# Design review: an antibody Fv against an Ignavibacteria CoA-binding domain-containing protein

A loop glutamate, set between a methionine and an arginine, was the most distinctive residue of this site on a CoA-binding domain-containing protein from Ignavibacteria. Every structure here was computed, and every statement about binding came from a prediction, not a measurement.

Target sequence: MILELTCKILKESKTVAVVGISNKMERDSGRIAELLKRRGYDVVGVHPTLKEVFGIPVYASLKDIPHKIDLVDVFLSSDKVPMIMDDVLAIKPKYLWFQFGVINDEAASLAEQNGIPTVQNRCVAIELNVC

Starting Fv: VH: EVQLQESGPSLVKPSQTLSLTCSVTGDSQSAYRLSWIRKFPGNKLEYMGYIDILGSTDYHPSLKSRISITRDTSKNQHYLQLSSVTTEDTATYYCANKNGEYWGEGTLVTVSA VL: DIVLTQSPATLSVTPGDSVSLSCRASQSIDNDLHWYQQKSHESPRLLIKYASRSMSGIPSRFSGSGSGTDFTLSINSVETEDFGMYFCQQSESDTFTFGGGTKLEIK

Structure prediction before any mutation:
Amino acid sequence: MILELTCKILKESKTVAVVGISNKMERDSGRIAELLKRRGYDVVGVHPTLKEVFGIPVYASLKDIPHKIDLVDVFLSSDKVPMIMDDVLAIKPKYLWFQFGVINDEAASLAEQNGIPTVQNRCVAIELNVC
Amino acid sequence: EVQLQESGPSLVKPSQTLSLTCSVTGDSQSAYRLSWIRKFPGNKLEYMGYIDILGSTDYHPSLKSRISITRDTSKNQHYLQLSSVTTEDTATYYCANKNGEYWGEGTLVTVSA
Amino acid sequence: DIVLTQSPATLSVTPGDSVSLSCRASQSIDNDLHWYQQKSHESPRLLIKYASRSMSGIPSRFSGSGSGTDFTLSINSVETEDFGMYFCQQSESDTFTFGGGTKLEIK
Repeated sequence: MILELTCKILKESKTVAVVGISNKMERDSGRIAELLKRRGYDVVGVHPTLKEVFGIPVYASLKDIPHKIDLVDVFLSSDKVPMIMDDVLAIKPKYLWFQFGVINDEAASLAEQNGIPTVQNRCVAIELNVC
Repeated sequence: EVQLQESGPSLVKPSQTLSLTCSVTGDSQSAYRLSWIRKFPGNKLEYMGYIDILGSTDYHPSLKSRISITRDTSKNQHYLQLSSVTTEDTATYYCANKNGEYWGEGTLVTVSA
Repeated sequence: DIVLTQSPATLSVTPGDSVSLSCRASQSIDNDLHWYQQKSHESPRLLIKYASRSMSGIPSRFSGSGSGTDFTLSINSVETEDFGMYFCQQSESDTFTFGGGTKLEIK
């Protein structure tokens, strides 16, 4: 059941914003964004100061992205998720995804109440591998 | 609470393959990405290598011809194999999550004839 | 690979002294430098990430500074439980490496 939802999200998404994208070798977000790009997704990053990670253009906020986003993929700590929720609701992506270790039931409920199905504590790379 | 535990033989003969298992409990994320580190007599640490979330491995160049790091995510286990060991491979072997927050207790492996 | 040179190799101090431990990288590693403590018969303990970010639960007497090639771990007013080995580790390149270590011992 959760596998069906995650595979549906990944099949129906073309544009992805990776929030909390990093070029640090110990972090997953840059390598996962790179994987998504290799799998044919149109990927951008979101980070307050970075302009590019592994050839992926990076914007300071979700609202700065000049095109529609299907999937917002979040690598922020759980307590920082609320910081982006106004932007998420403003840009109205098809789906919201919280990566491993990112769990915020209040933010997820807010997204769901606004018609944005939300996955928590899952990795897009792992789910792609089984879809 | 995340727990990491190394297991395997404590004595290995020269030219054999050293094989260790790291079992992970308390955090399913660590089942996907883990590092192996060893401490030599004389208190020197060597970062042997890691496996990342995508299953890609990176190894210390001095070990690249002899090392294999693998995982079985269904068992929450990671494996280290080091072939063609010599007495210079005698060390305490640790597994740790990639960002270094959680470490196993370590296991002493002695390579001796 | 990136070589980390730690100095001094051994530092003998009395509890209450303040000390600085040095780590020098063979090339710029930005802030991708981390500090570990290892006491006798224990596993390494992560103290500082990314040169200056203290981990949760680490006493405030530990602090890190530096960027590029020169990094410092400072311990203000050393306590008896602080004696042991200190290692720096870099994550700038794909191949992570440790420094040679500094032994902090009682004078």

Numbering runs sequentially along each chain and follows no antibody scheme. In the starting model, the light chain surrounded that glutamate, target E26, and its loop neighbours K24 and M25. The heavy chain faced target helix residues D28, R31, I32 and L35 and reached across to target F100 and I126.

1. The first mutant combined light-chain Y50F and S93W. Light-chain Y50, in CDR-L2, lay against target K24 and hydrogen-bonded to target E26, while S93, in CDR-L3, grazed target M25. The predicted binding call against the starting design was a large loss. No reliable pose emerged. Removing the hydroxyl that bonded to the glutamate could have been responsible, as could crowding by tryptophan, but the substitutions were not separated.

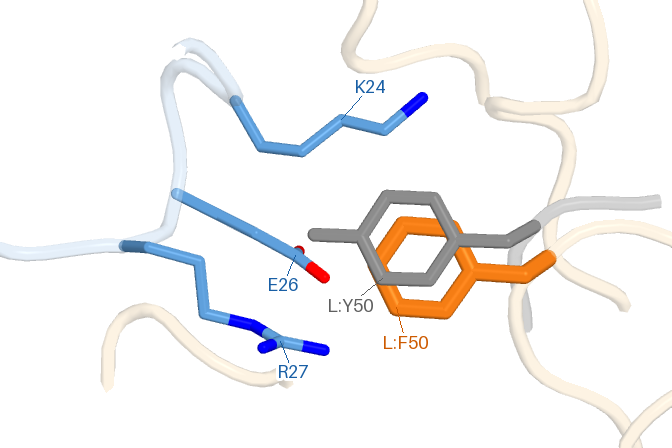
Light-chain Y50F is shown near target K24, E26 and R27, with the old side chain gray, the new one orange and target residues blue. In every panel, a dashed line is a polar contact in that particular model; the text counts only contacts that most of the models share.

2. Light-chain K49S replaced a framework lysine that formed a salt bridge with target E26. Relative to the current lead, still the starting design, it weakened the modelled association. The serine made no lasting target contact. Among other shifts, light-chain D32 came close to target E26, and heavy-chain R33 stopped packing against target D28. The likely cost was that the glutamate lost a positive partner and acquired a negative neighbour.

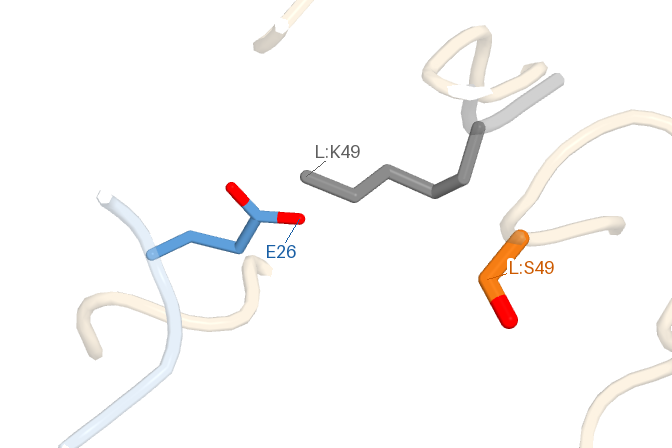
Light-chain K49S is shown with target E26.

3. Heavy-chain S28A changed a CDR-H1 serine that had no consistent contact with the target. Against the current lead, this mutant won on predicted affinity and was carried forward. The alanine packed against target F100. Its methyl group probably suited the aromatic ring better than a polar hydroxyl did, extending a nonpolar contact without adding bulk.

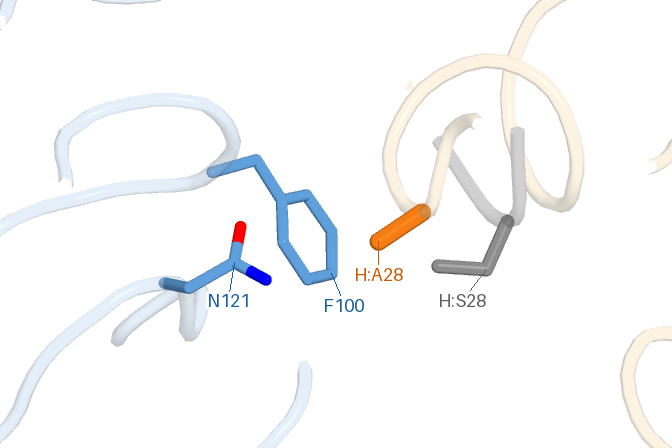
Heavy-chain S28A is shown with target F100 and N121.

4. Light-chain Q89F and S91R altered CDR-L3, where Q89 brushed target E26 and S91 packed against it. With both made, the Fv was expected to bind far worse than the current lead. The model gave no dependable placement. Although arginine complements glutamate in charge, the enlarged side chains may have overfilled the space around it; neither could be blamed alone.

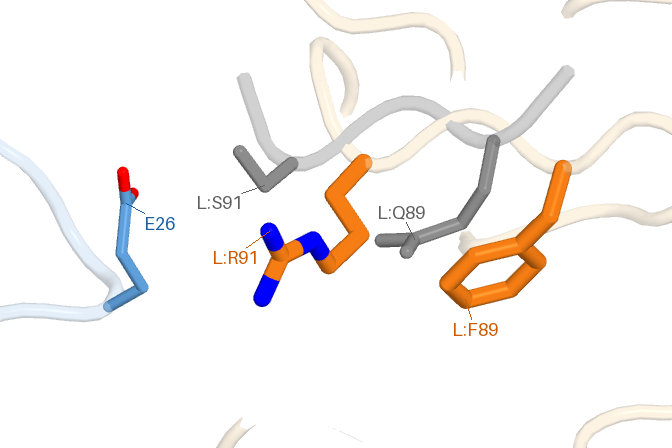
Light-chain S91R and Q89F are shown with target E26.

5. Heavy-chain R33S came with heavy-chain I53L. R33, in CDR-H1, formed a salt bridge with target D28, packed against it and hydrogen-bonded to the backbone of target E26. I53, in CDR-H2, rested on target D28, I32 and F100. The computed binding call was essentially no change, and the current lead was kept. The serine lost contact, while the leucine retained target D28 and F100. Heavy-chain K98 now packed against target E26, and light-chain D30 formed a salt bridge with target K24, which may have offset the missing arginine.

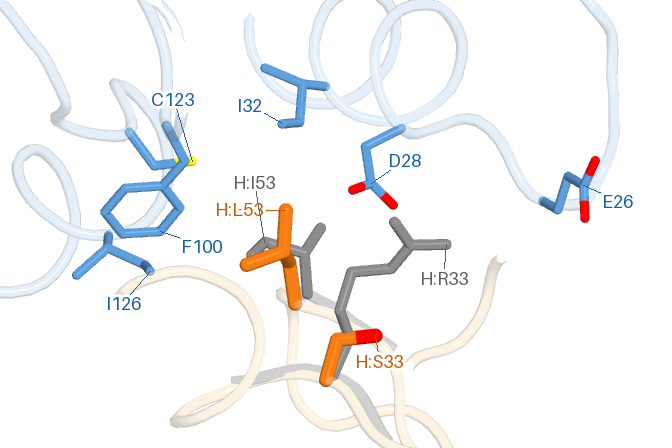
Heavy-chain I53L and R33S are shown with target E26, D28, I32, F100, C123 and I126.

6. Light-chain F96L replaced a CDR-L3 ring that lay against target M25 and E26. Relative to the current lead, it greatly weakened the predicted association. The new contacts could not be read, because the pose was uncertain. Since leucine is also hydrophobic, this single substitution suggested that the target loop needed the size or flat face of phenylalanine.

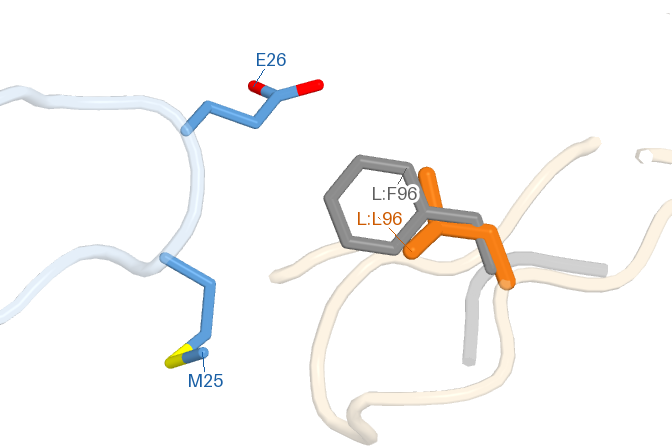
Light-chain F96L is laid onto the earlier design's pose beside target M25 and E26.

7. Heavy-chain Q29M and R33G both fell in CDR-H1. Q29 hydrogen-bonded to target D28 and packed against target F100, while R33 held target D28 and the target E26 backbone. Against the current lead, the mutant lost heavily on predicted affinity and had no reliable pose. Arginine loss had been tolerated in mutant 5, so it seemed an incomplete explanation. Removing both polar partners of target D28, or loosening the CDR with glycine, might have done the damage.

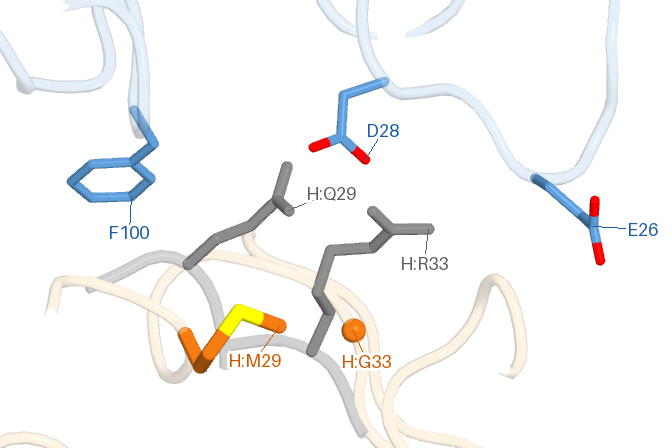
Heavy-chain Q29M and R33G are laid onto the earlier design's pose beside target E26, D28 and F100.

8. Heavy-chain D58Y, in CDR-H2, was paired with light-chain I29V, in CDR-L1. Neither original residue touched the target consistently. With these substitutions, the Fv was predicted to bind better, and it became the current lead. The tyrosine only grazed target R31, and the valine made no steady contact. Heavy-chain D52 lost its salt bridge to target R31, and light-chain H34 eased away from target E26. These contacts did not explain the gain.

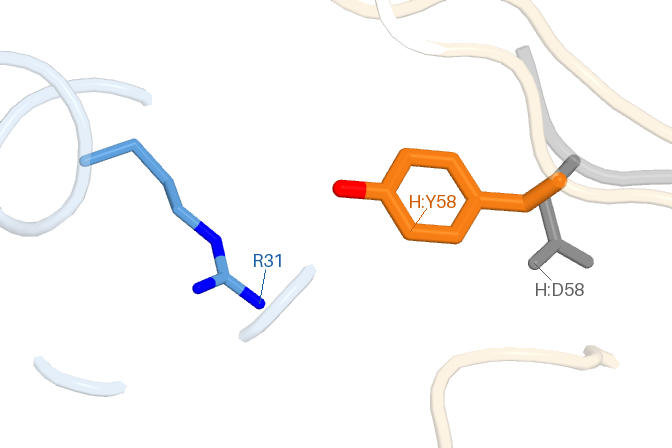
Heavy-chain D58Y is shown with target R31.

9. This mutant joined heavy-chain N99S, in CDR-H3, to light-chain S91I and F96Y. The asparagine lightly touched target E26, the serine packed against it, and the phenylalanine covered target M25 and E26. The predicted binding call was a large loss, with no trustworthy pose. A branched side chain and an added hydroxyl may have crowded the target loop, though the individual effects remained unknown.

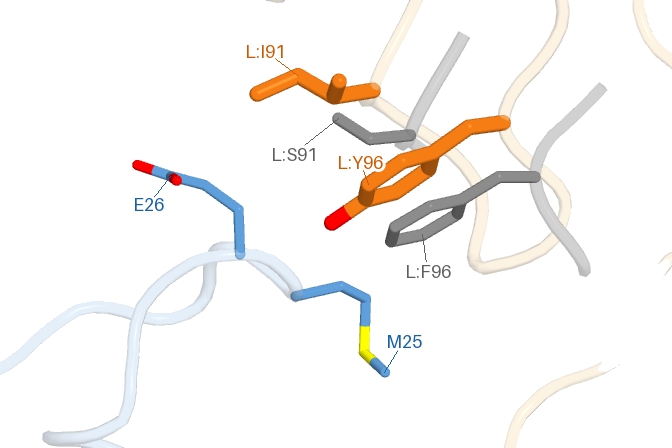
Light-chain F96Y and S91I are shown with target M25 and E26.

10. Heavy-chain Y32Q and R33W changed adjacent CDR-H1 residues. The tyrosine rested on target F100 and I126, and the arginine engaged target D28 and the target E26 backbone. Relative to the current lead, the pair sharply weakened the computed association. The complex could not be placed with confidence. Glutamine probably covered the hydrophobic patch poorly, and tryptophan may have been too bulky for the arginine's polar surroundings.

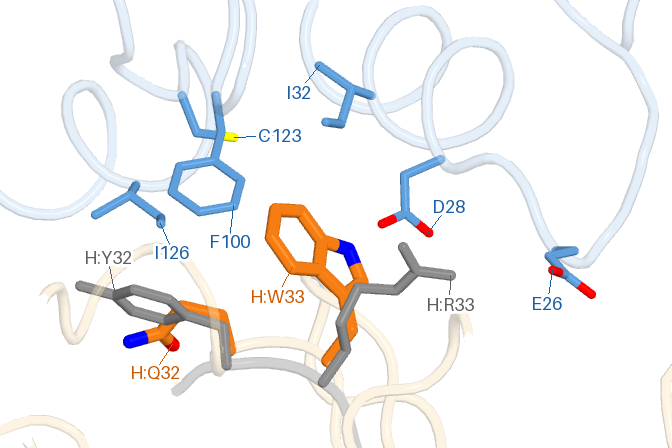
Heavy-chain R33W and Y32Q are shown with target E26, D28, I32, F100, C123 and I126.

11. Light-chain N31F, H34L and S91A were made together. In CDR-L1, N31 hydrogen-bonded to target K24 and H34 skimmed target E26, against which light-chain S91 also packed. Against the current lead, this mutant lost by a wide margin on modelled affinity. None of the new side chains kept a steady contact. Target E26 also lost its salt bridge with light-chain K49 and its packing with light-chain F96, although heavy-chain D52 regained target R31. Nonpolar replacements seemed a poor match for this charged loop.

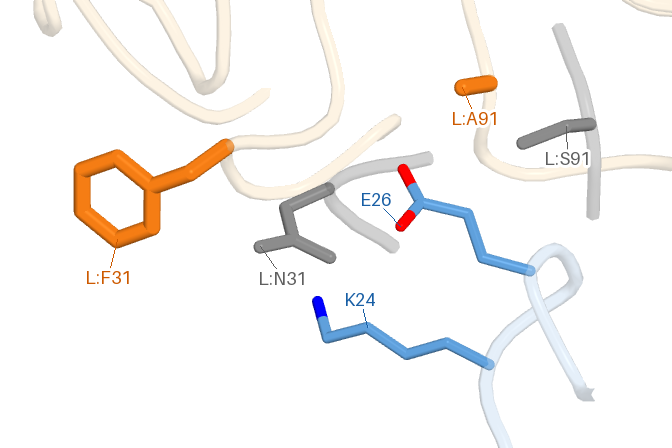
Light-chain S91A and N31F are shown with target K24 and E26.

12. Heavy-chain K98A accompanied light-chain S93T and D94N. The CDR-H3 lysine packed against target E26, and both CDR-L3 residues just reached target M25. With all three made, the Fv was expected to bind better, and it became the current lead. The alanine and threonine made only glancing contacts, but light-chain N94 packed against target M25 and hydrogen-bonded to target R31. That arginine also gained a hydrogen bond from heavy-chain Y50, plus packing and a salt bridge from heavy-chain D52. This fuller network plausibly explained the gain, although no single substitution could be credited.

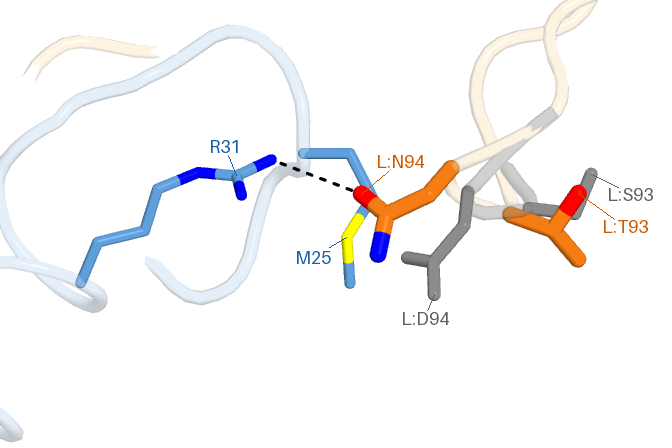
Light-chain D94N and S93T are shown with target M25 and R31.

13. Heavy-chain D52N neutralised the CDR-H2 aspartate that packed against target R31 and formed a salt bridge with it. The predicted binding call was a large loss. The asparagine held no steady contact, heavy-chain Y50 and Y58 lost their hydrogen bonds to target R31, and heavy-chain L54 left target L35. Because the side chain hardly changed in size, the negative charge had probably been positioning the arginine for its other partners in this lead.

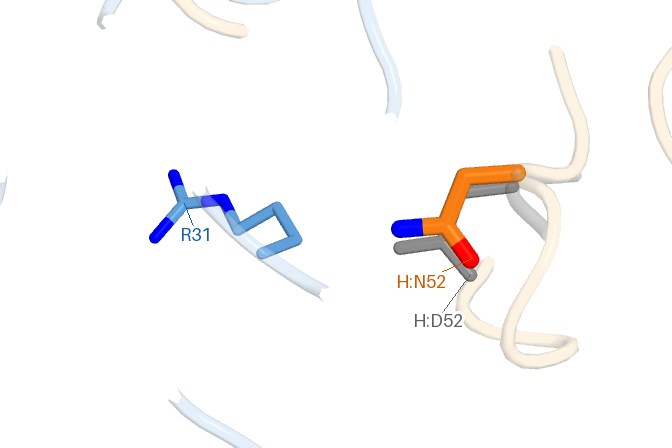
Heavy-chain D52N is shown with target R31.

14. Heavy-chain Y50W was combined with light-chain D32Y. The CDR-H2 tyrosine hydrogen-bonded to target R31, and the CDR-L1 aspartate lay against target K24 in a salt bridge. Relative to the current lead, the pair greatly weakened the predicted association. The tryptophan packed against target M25, and the new tyrosine against target K24 and E26. Light-chain Y50 and S91 gained hydrogen bonds to the target loop, while light-chain N31 lost its bond to target K24. The added contacts apparently could not replace the polar partners of the two basic target residues.

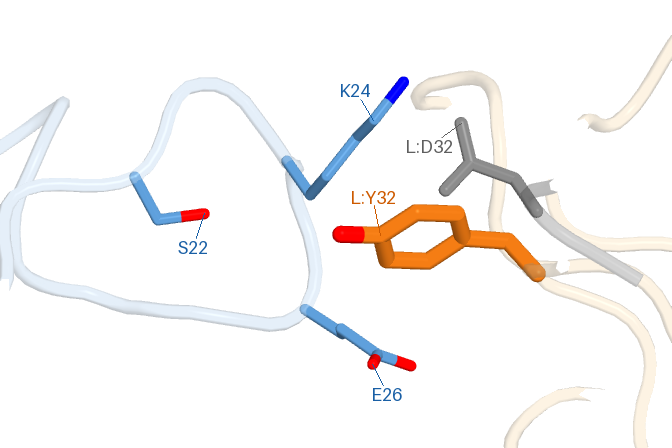
Light-chain D32Y is shown with target S22, K24 and E26.

The best design overall was mutant 12, which carried heavy-chain S28A, D58Y and K98A with light-chain I29V, S93T and D94N. It was predicted to bind far better than the starting Fv, and its interface was modelled with confidence.

Final Fv: VH: EVQLQESGPSLVKPSQTLSLTCSVTGDAQSAYRLSWIRKFPGNKLEYMGYIDILGSTYYHPSLKSRISITRDTSKNQHYLQLSSVTTEDTATYYCANANGEYWGEGTLVTVSA VL: DIVLTQSPATLSVTPGDSVSLSCRASQSVDNDLHWYQQKSHESPRLLIKYASRSMSGIPSRFSGSGSGTDFTLSINSVETEDFGMYFCQQSETNTFTFGGGTKLEIK

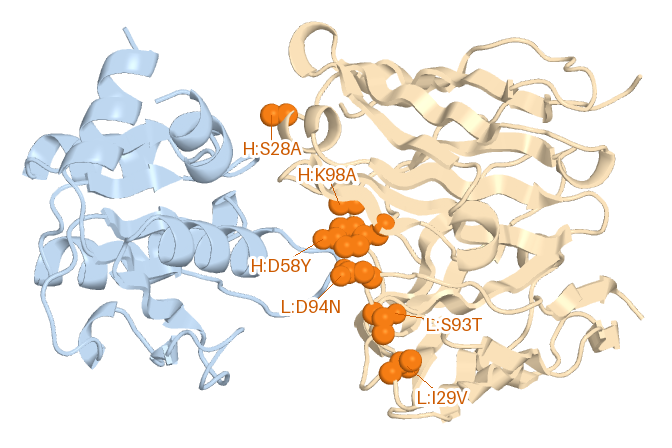
The whole final complex is shown with the target pale blue, the binder pale orange and the side chains that differ from the start as orange spheres.

At the target loop from K24 to E26, the predictions favored polar, charge-matched partners: light-chain N31 and D32 for target K24, and light-chain H34, K49 and Y50 for target E26. Single substitutions supported keeping the charge of light-chain K49 and the ring of light-chain F96. Serine remained the safest choice at light-chain 91, since every mutant that changed it was predicted to bind far worse, though always alongside other substitutions.

At target R31, the predictions favored an acid at heavy-chain 52, surrounded by neutral hydrogen-bonding groups from heavy-chain Y50 and Y58 and light-chain N94. The target's hydrophobic surface of I32, L35, F100 and I126 was covered by heavy-chain A28, Y32, I53 and L54, with the small nonpolar alanine the only gain isolated to one substitution. Heavy-chain Q29 and R33 served target D28, although the arginine was replaceable in one combination. The changes to avoid, on these predictions, were neutralising heavy-chain D52 or light-chain K49, shrinking light-chain F96, and trading the target loop's polar partners for bulky or nonpolar side chains.